User: The target is the L10-interacting MYB domain-containing protein from Andropogoneae.
Target sequence: MPEIDWNIENTRILCGLMAEQVEKGNRPNTFLNSVGYAEVEKEFKDRTGIVLTKNQIKNKWDKLKEDFKAWRKLTTMQTGIGWNNGTINMDDEWWKKARADFPECGKFRKQPLQNEDELAICFQGIVTMDTFRDSLATSIALAWN
Starting antibody, heavy and light variable chains: VH: EVQLVESGGGLVQPGKSLKLSCEASGFLVNQYAMHWVRQAPGRGLESVAYISFSGGLIKYADAVKGRFTVSRDNAKNLLFLQMNILKSEDTAMYYCARLRVTSGYWGQGTMVTVSS VL: DIQMTQSPSSLPASLGDRVTINCQASQDISNYLNWYQQKPGKAPKLLIYYASRLADGVPSRFSGSGSGRDSSFTISSLESEDIGSYYCQQRSLGSVTFGPGTKLEIK

Here is the predicted structure of the unmutated complex.
Amino acid sequence: MPEIDWNIENTRILCGLMAEQVEKGNRPNTFLNSVGYAEVEKEFKDRTGIVLTKNQIKNKWDKLKEDFKAWRKLTTMQTGIGWNNGTINMDDEWWKKARADFPECGKFRKQPLQNEDELAICFQGIVTMDTFRDSLATSIALAWN
Amino acid sequence: EVQLVESGGGLVQPGKSLKLSCEASGFLVNQYAMHWVRQAPGRGLESVAYISFSGGLIKYADAVKGRFTVSRDNAKNLLFLQMNILKSEDTAMYYCARLRVTSGYWGQGTMVTVSS
Amino acid sequence: DIQMTQSPSSLPASLGDRVTINCQASQDISNYLNWYQQKPGKAPKLLIYYASRLADGVPSRFSGSGSGRDSSFTISSLESEDIGSYYCQQRSLGSVTFGPGTKLEIK
């Protein structure tokens, strides 16, 4: 199958469809359940004509989740960020330090996280749970030692 | 439980300023897009201001651009609306809202009356 | 900015009537269109999201349809508790715009 063209429109449509399924309760853990996946596939085809496999949806979900995590880290760990219509307006030295701390954030210099509200619906709870799970795993390891 | 409580409304003369506050509980204001929506007496709902969860994307209704500023204090979990150069047409009930595609949480509103 | 219109602005109707309210956006908003009900002195309540999806706890007599620029909202059989104002709301591209509202009254 040829690579999916994840242009602005197709990505926006996918983000909206994923967010709807999360709100319906079709994300029990870290990815959509079979009902959620099937609804996203069906509605995406209806709206774009493109048929996605489960793996293609999962791969894009994972990529978007990593983009969300990087953006959240970048924007919550810094104070005094200068903003210009959603874009971070900071100098080269700020960006050099940001990339050293968060290597995947460099892309956000040119373009902020797209579909921010939909991605927050999808991933804000997951990102919090990942932090909790990491802390719990550390605590369990310490207790066993 | 999600709750939003607006305050800071009152009677004010044209050309003066007011600062509205919204205290959020049950969630953090920097994890969701937040909105100010107003309703003039006997009139419809009008979106006034929007701030994205990151705080980087801010939008205003044309009628208030350059006069109103949305901001927040994440440590105190507060959302603000600074209203400058108030006009009689700004007279309205002002609601703080957390609006998602599939849900909407609203405060009770705070009344702002701009009159000589 | 996206501008919204609604028609009619006022709608007198009898109990049991089928009621339809129309909403139009100034540009394509796909299905990012919600319907709110507001009773006097109360905050608005979400009824319909994504143009046609029923919100939790909302009676099945309420429905919505449409895509692109044009949407409609229907009450299949008007009940006395349905009196109030109805607003469409676009939720496209991180912005929110409400229509001017439709005041639904019992004749």
Every structure and every ranking discussed here is a computer prediction, and none has been tested in the laboratory. Residues are counted straight along each chain. Take heavy-chain Ser103→Thr + light-chain Ser92→Tyr first, one change in CDR-H3 and one in CDR-L3. How does the pair compare with the start?

Model: It ranks far higher, so both changes are carried forward as the running best. Heavy-chain Thr103 still only grazes target Glu23, as Ser103 did. Light-chain Tyr92 now packs against target Arg12, where Ser92 made only marginal contact; a larger, aromatic side chain plausibly offers more surface there. Elsewhere, heavy-chain Tyr32 gains packing on target Gln124 and heavy-chain Tyr50 on target Asp117, while light-chain Arg91 loses its salt bridge to Asp117. The changes came together, so neither can be given the credit.

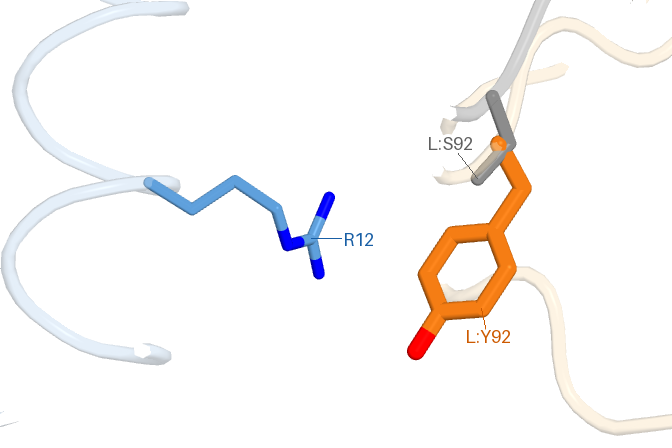
Light-chain Ser92→Tyr beside target Arg12, with the old side chain gray, the new one orange and the target blue. In every panel, a dashed line is a polar contact in that particular model; the text counts only contacts that most of the models share.

User: Next, heavy-chain Tyr32→Leu in CDR-H1. Does that position need its aromatic ring?

Model: Apparently not: the change is predicted to be tolerated, with a ranking about level with the running best, which stays as it was. Tyr32 packs on target Ala120, Ile121 and Gln124. Leu32 keeps the first two and loses Gln124. Since Ala120 and Ile121 are nonpolar, a greasy side chain without a ring probably suits them well enough.

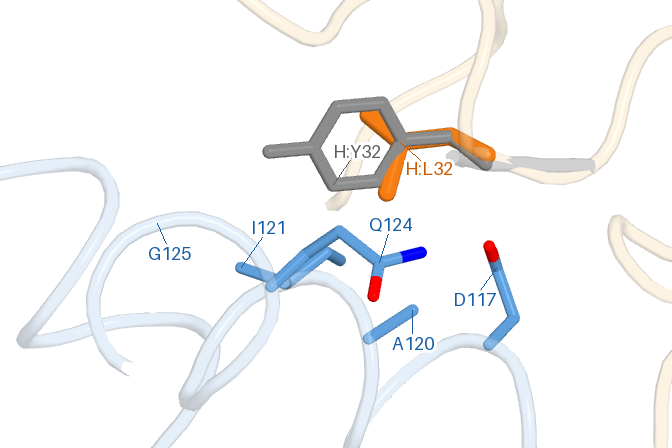
Heavy-chain Tyr32→Leu near target Ala120, Ile121 and Gln124.

User: What about heavy-chain Gln31→Glu + Thr102→Val, in CDR-H1 and CDR-H3?

Model: The calculation sees little difference, and the running best is kept. Glu31 retains both the packing on target Gln124 and the hydrogen bond from its own backbone. Val102 still packs on target Glu20 and Glu23 and keeps its backbone hydrogen bond to Glu23, but the hydrogen bond from the Thr102 side chain is gone. Valine is close to threonine in size, which may be why the packing survives. As a pair, the changes are tolerated; their separate effects are unknown.

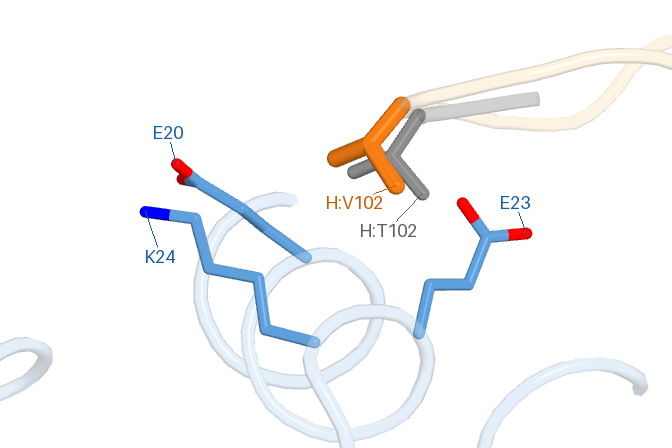
Heavy-chain Thr102→Val near target Glu20 and Glu23.

User: Now heavy-chain Val101→Ala, next door in CDR-H3.

Model: This variant ranks far lower and is not carried forward. Val101 packs on target Glu20 and its backbone hydrogen-bonds to target Glu23. Ala101 holds neither contact steadily, and heavy-chain Tyr32 also loses its packing on target Ala120, Ile121 and Gln124. The likely reason is size: alanine is too small to replace valine's packing.

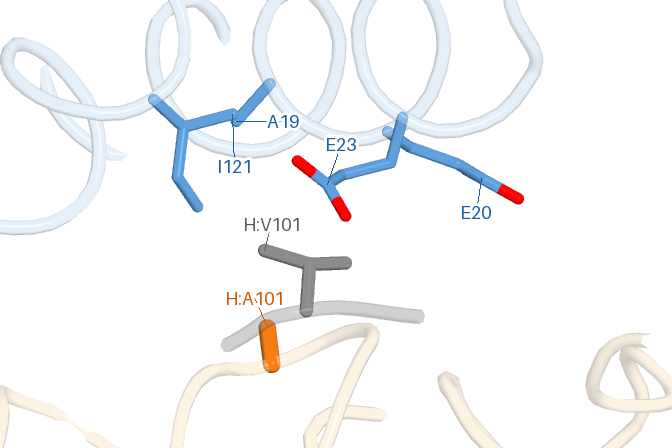
Heavy-chain Val101→Ala near target Glu20 and Glu23.

User: Heavy-chain Ala33→Thr puts a hydroxyl close to target Asp117. Is that useful?

Model: It is predicted to be strongly damaging, so Ala33 stays. Ala33 only brushes Asp117, whereas Thr33 does form a hydrogen bond to it. Against that, heavy-chain Gln31 loses its backbone hydrogen bond to target Gln124, and heavy-chain Tyr32 loses its packing on target Ala120 and Ile121. The extra bulk may disturb these neighbors, at a cost one new polar contact doesn't cover.

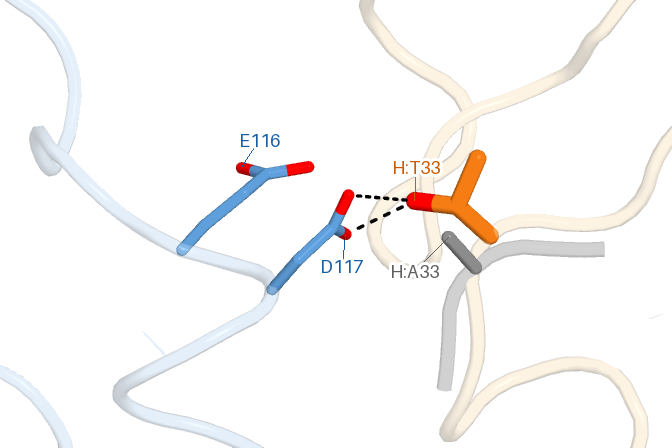
Heavy-chain Ala33→Thr near target Asp117 and Glu116.

User: And heavy-chain Gln31→Leu + Phe53→Ala, spanning CDR-H1 and CDR-H2?

Model: The calculation strongly disfavors the pair, and the running best is unchanged. Phe53 packs on target Phe68, Trp71, Glu116 and Ala120; Ala53 keeps only Glu116, and its backbone hydrogen bond moves from Glu116 to Asp117. Leu31 still packs on target Gln124 but loses the backbone hydrogen bond there. The antibody also shifts on the target. Losing a large aromatic side chain beside Phe68 and Trp71 is a plausible cause, though the pairing leaves the blame unassigned.

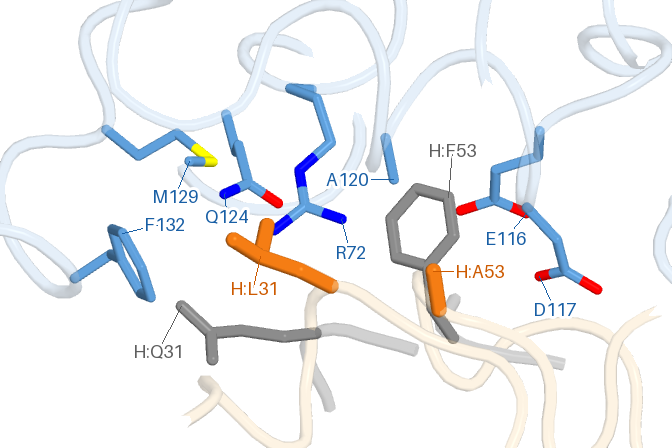
Heavy-chain Gln31→Leu and Phe53→Ala near target Glu116, Asp117, Ala120 and Gln124.

User: Heavy-chain Tyr50→Lys in CDR-H2 sets a positive charge against target Asp117. What happens?

Model: The variant ranks far lower, and Tyr50 is kept. Tyr50 both hydrogen-bonds to and packs on Asp117. Lys50 makes the expected salt bridge, and light-chain Arg91 forms one to the same residue. Yet heavy-chain Gln31 loses its backbone hydrogen bond to target Gln124, and heavy-chain Tyr32 its packing on target Ala120 and Ile121. The new charge pairing seemingly doesn't make up for the lost aromatic packing and the disturbed neighbors.

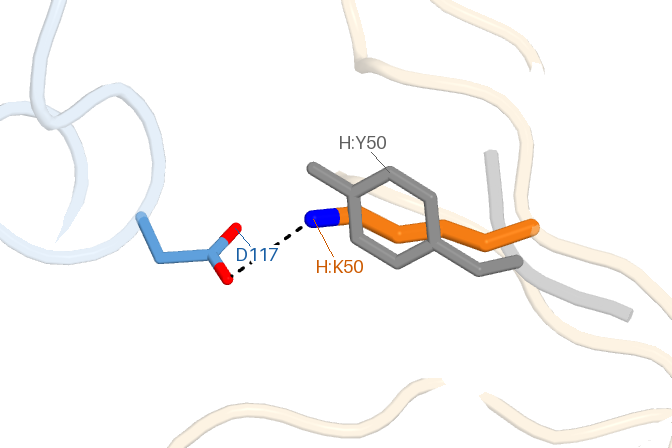
Heavy-chain Tyr50→Lys near target Asp117.

User: Heavy-chain Thr102→Arg also brings a positive charge, this time toward target Glu20 and Glu23.

Model: That change is predicted to be highly damaging, and it is dropped. Arg102 keeps the backbone hydrogen bond to Glu23 and some packing on it, but loses the packing on Glu20 and the side-chain hydrogen bond to Glu23. No salt bridge appears in the model, despite the opposite charges. Arginine is much larger than threonine or valine, and may simply fit poorly here.

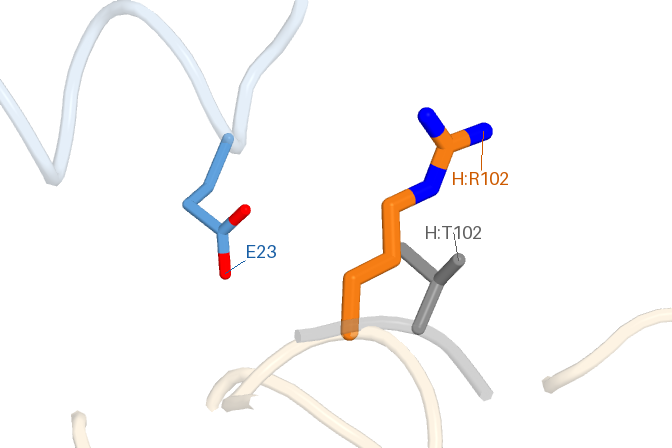
Heavy-chain Thr102→Arg near target Glu23, with the old binder laid onto the new pose.

User: Then heavy-chain Ser52→Gly + light-chain Tyr32→Phe, two small trims in CDR-H2 and CDR-L1.

Model: Small as they look, together they rank far below the running best, which stands. Ser52 hydrogen-bonds to target Glu116; glycine has no side chain with which to do so. Light-chain Tyr32 packs on target Arg12, whereas Phe32 packs on target Gly16 instead. Heavy-chain Tyr32 also loses its packing on target Ala120, Ile121 and Gln124. Which change does the harm can't be told from this variant.

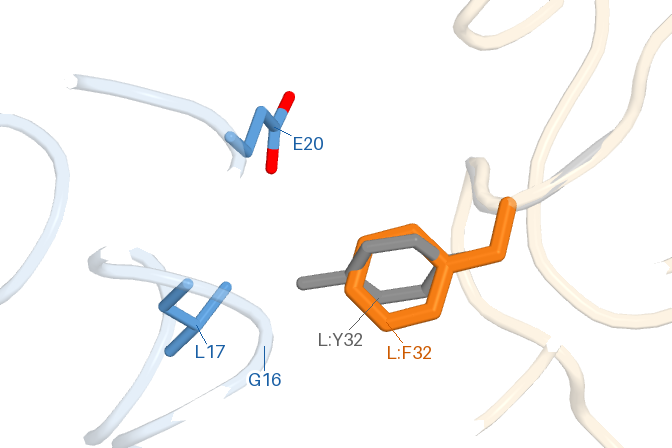
Light-chain Tyr32→Phe near target Gly16, Leu17 and Glu20, with the old binder laid onto the new pose.

User: Light-chain Tyr49→Ile is in the framework rather than a CDR. Does it matter?

Model: Very much, by this prediction: the variant ranks far lower and Tyr49 remains. Tyr49 packs on target Glu20 and hydrogen-bonds to it, while Ile49 has no steady contact with the target. The whole pose shifts, and heavy-chain Tyr32 loses its packing. Light-chain Asn31 picks up a hydrogen bond to Glu20, evidently not enough to compensate. Isoleucine's side chain cannot hydrogen-bond, which makes it a poor partner for a charged glutamate.

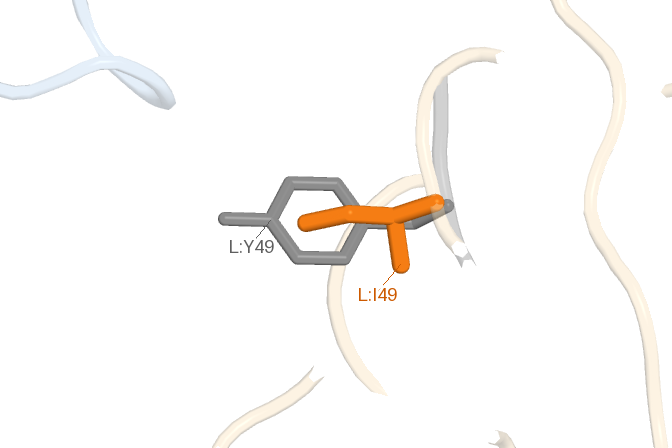
Light-chain Tyr49→Ile, with the old binder laid onto the new pose and no target residue close enough to be drawn.

User: What does heavy-chain Gly56→Glu do in CDR-H2?

Model: It is strongly disfavored by the calculation, so Gly56 is retained. Glycine's backbone hydrogen-bonds to the backbone of target Gly86. With Glu56 the model gives no placement reliable enough to read contacts from, so they can't explain the result. Glutamate's added bulk and charge are possible culprits.

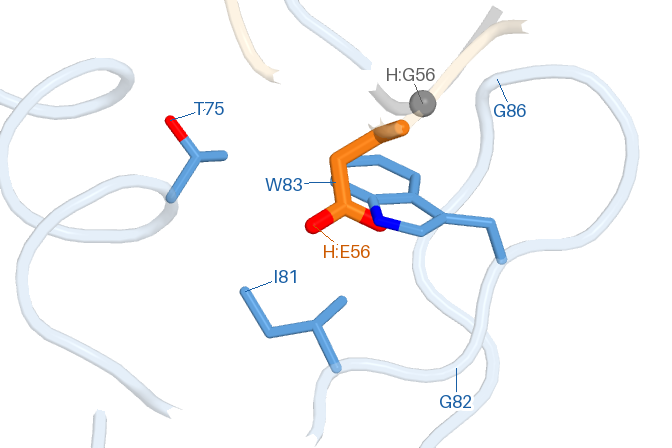
Heavy-chain Gly56→Glu near target Trp83 and Gly86, with the variant laid onto the earlier pose.

User: Heavy-chain Ser54→Phe + Thr102→Tyr adds two aromatic rings, in CDR-H2 and CDR-H3.

Model: The pair falls far below the running best and is not kept. Ser54 packs on target Trp71 and Thr75 and hydrogen-bonds to target Glu116 through both backbone and side chain. In the variant the antibody sits differently: Phe54 packs on target Ile13, Gly16, Leu17 and Arg47, and Tyr102 on Glu116 rather than on Glu20 and Glu23. Two much bulkier side chains may be incompatible with the original pose, but their effects can't be separated.

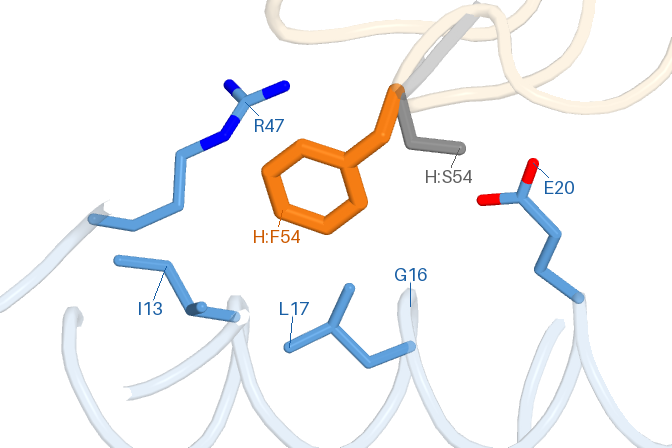
Heavy-chain Ser54→Phe near target Ile13, Gly16, Leu17 and Arg47, with the old binder laid onto the new pose.

User: Back to CDR-L1, with light-chain Tyr32→Arg alone.

Model: It is predicted to be severely damaging, and Tyr32 stays. Arg32 trades the packing on target Arg12 for a salt bridge to target Glu20. The pose shifts, heavy-chain Gln31 loses its backbone hydrogen bond to target Gln124, and heavy-chain Tyr32 loses its packing on target Ala120 and Ile121. A second positive charge near Arg12 is probably unwelcome.

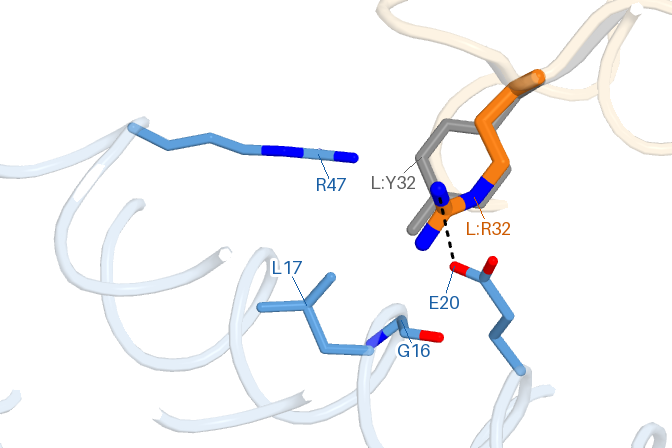
Light-chain Tyr32→Arg near target Glu20, Gly16 and Arg47, with the old binder laid onto the new pose.

User: And heavy-chain Ala33→Arg, a larger and charged replacement in CDR-H1?

Model: This variant also ranks far lower, leaving the running best in place. Arg33 packs on target Asp117 and forms a salt bridge to it, where Ala33 barely reached. But the pose shifts and heavy-chain Tyr32 loses all its packing on target Ala120, Ile121 and Gln124. As with Thr33, the side chain is probably too large for this spot.

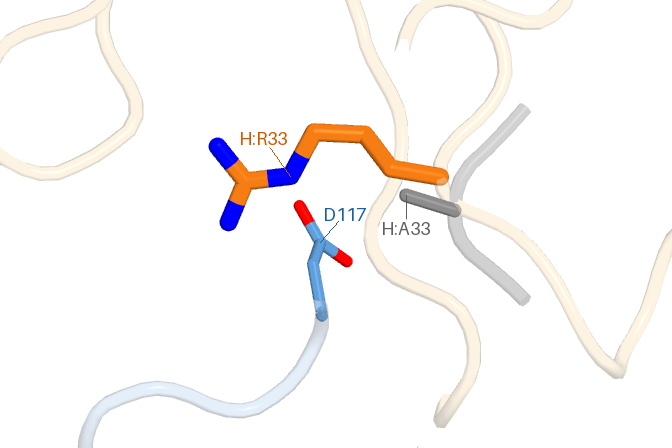
Heavy-chain Ala33→Arg near target Asp117.

User: Heavy-chain Arg100→Ala removes a charged side chain from CDR-H3. How does it do?

Model: It ranks higher, a clear gain, and becomes the running best on top of the first two changes. Arg100 packs on target Glu23 and Ile121 and has a salt bridge to Glu23; Ala100 only grazes both. Light-chain Tyr92 also loses its packing on target Arg12. The contacts don't explain the improvement, since they show only losses.

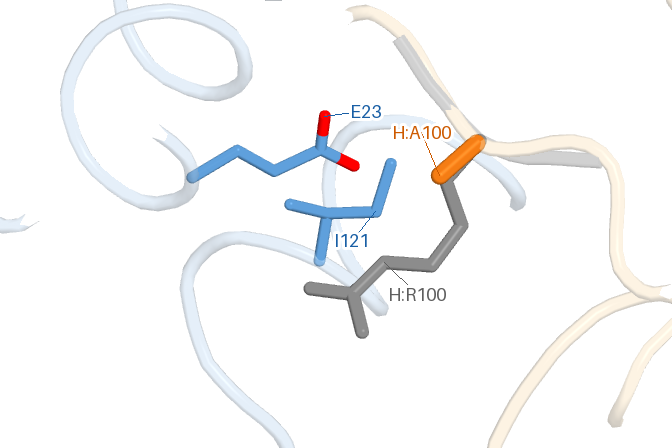
Heavy-chain Arg100→Ala near target Glu23 and Ile121.

User: So which design ranks best overall, and what is its sequence?

Model: The last one: the start plus heavy-chain Arg100→Ala, heavy-chain Ser103→Thr and light-chain Ser92→Tyr. It is predicted to be far better than the start.
Best design, heavy and light variable chains: VH: EVQLVESGGGLVQPGKSLKLSCEASGFLVNQYAMHWVRQAPGRGLESVAYISFSGGLIKYADAVKGRFTVSRDNAKNLLFLQMNILKSEDTAMYYCARLAVTTGYWGQGTMVTVSS VL: DIQMTQSPSSLPASLGDRVTINCQASQDISNYLNWYQQKPGKAPKLLIYYASRLADGVPSRFSGSGSGRDSSFTISSLESEDIGSYYCQQRYLGSVTFGPGTKLEIK

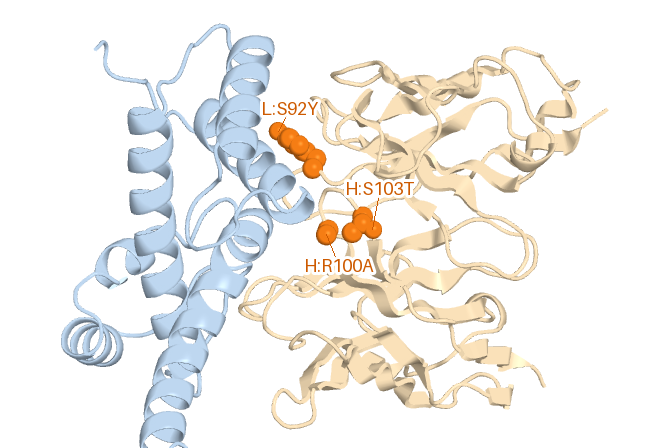
The complete final complex, target pale blue and binder pale orange, with the side chains changed from the start as orange spheres.

User: What, then, does this target want from a binder?

Model: The predictions favor a heavy chain that keeps a nonpolar or aromatic side chain at position 32, over target Ala120 and Ile121; Tyr and Leu rank alike. They favor Tyr50 at target Asp117, and Val101 rather than Ala against target Glu20. Position 102 favors something small, Thr or probably Val, and disfavors Arg. Position 33 favors Ala over Thr or Arg, and position 56 Gly over Glu. Phe53, beside target Phe68 and Trp71, and Ser52 and Ser54, both at target Glu116, look worth keeping, though each was changed only alongside another residue.

On the light chain, Tyr49 is favored for target Glu20 and Tyr32 over Arg near target Arg12. Ser30 and Asn31, which hydrogen-bond to target Arg47, and Arg53, which has salt bridges to target Glu20 and Glu43, are part of the modelled interface but were never varied.

The main thing to avoid is adding charge or bulk merely because an opposite charge lies nearby. New salt bridges to Asp117 or Glu20 came with lower rankings, and removing Arg100, which had one to Glu23, came with a higher one. A new contact is worth having only if the surrounding packing survives it.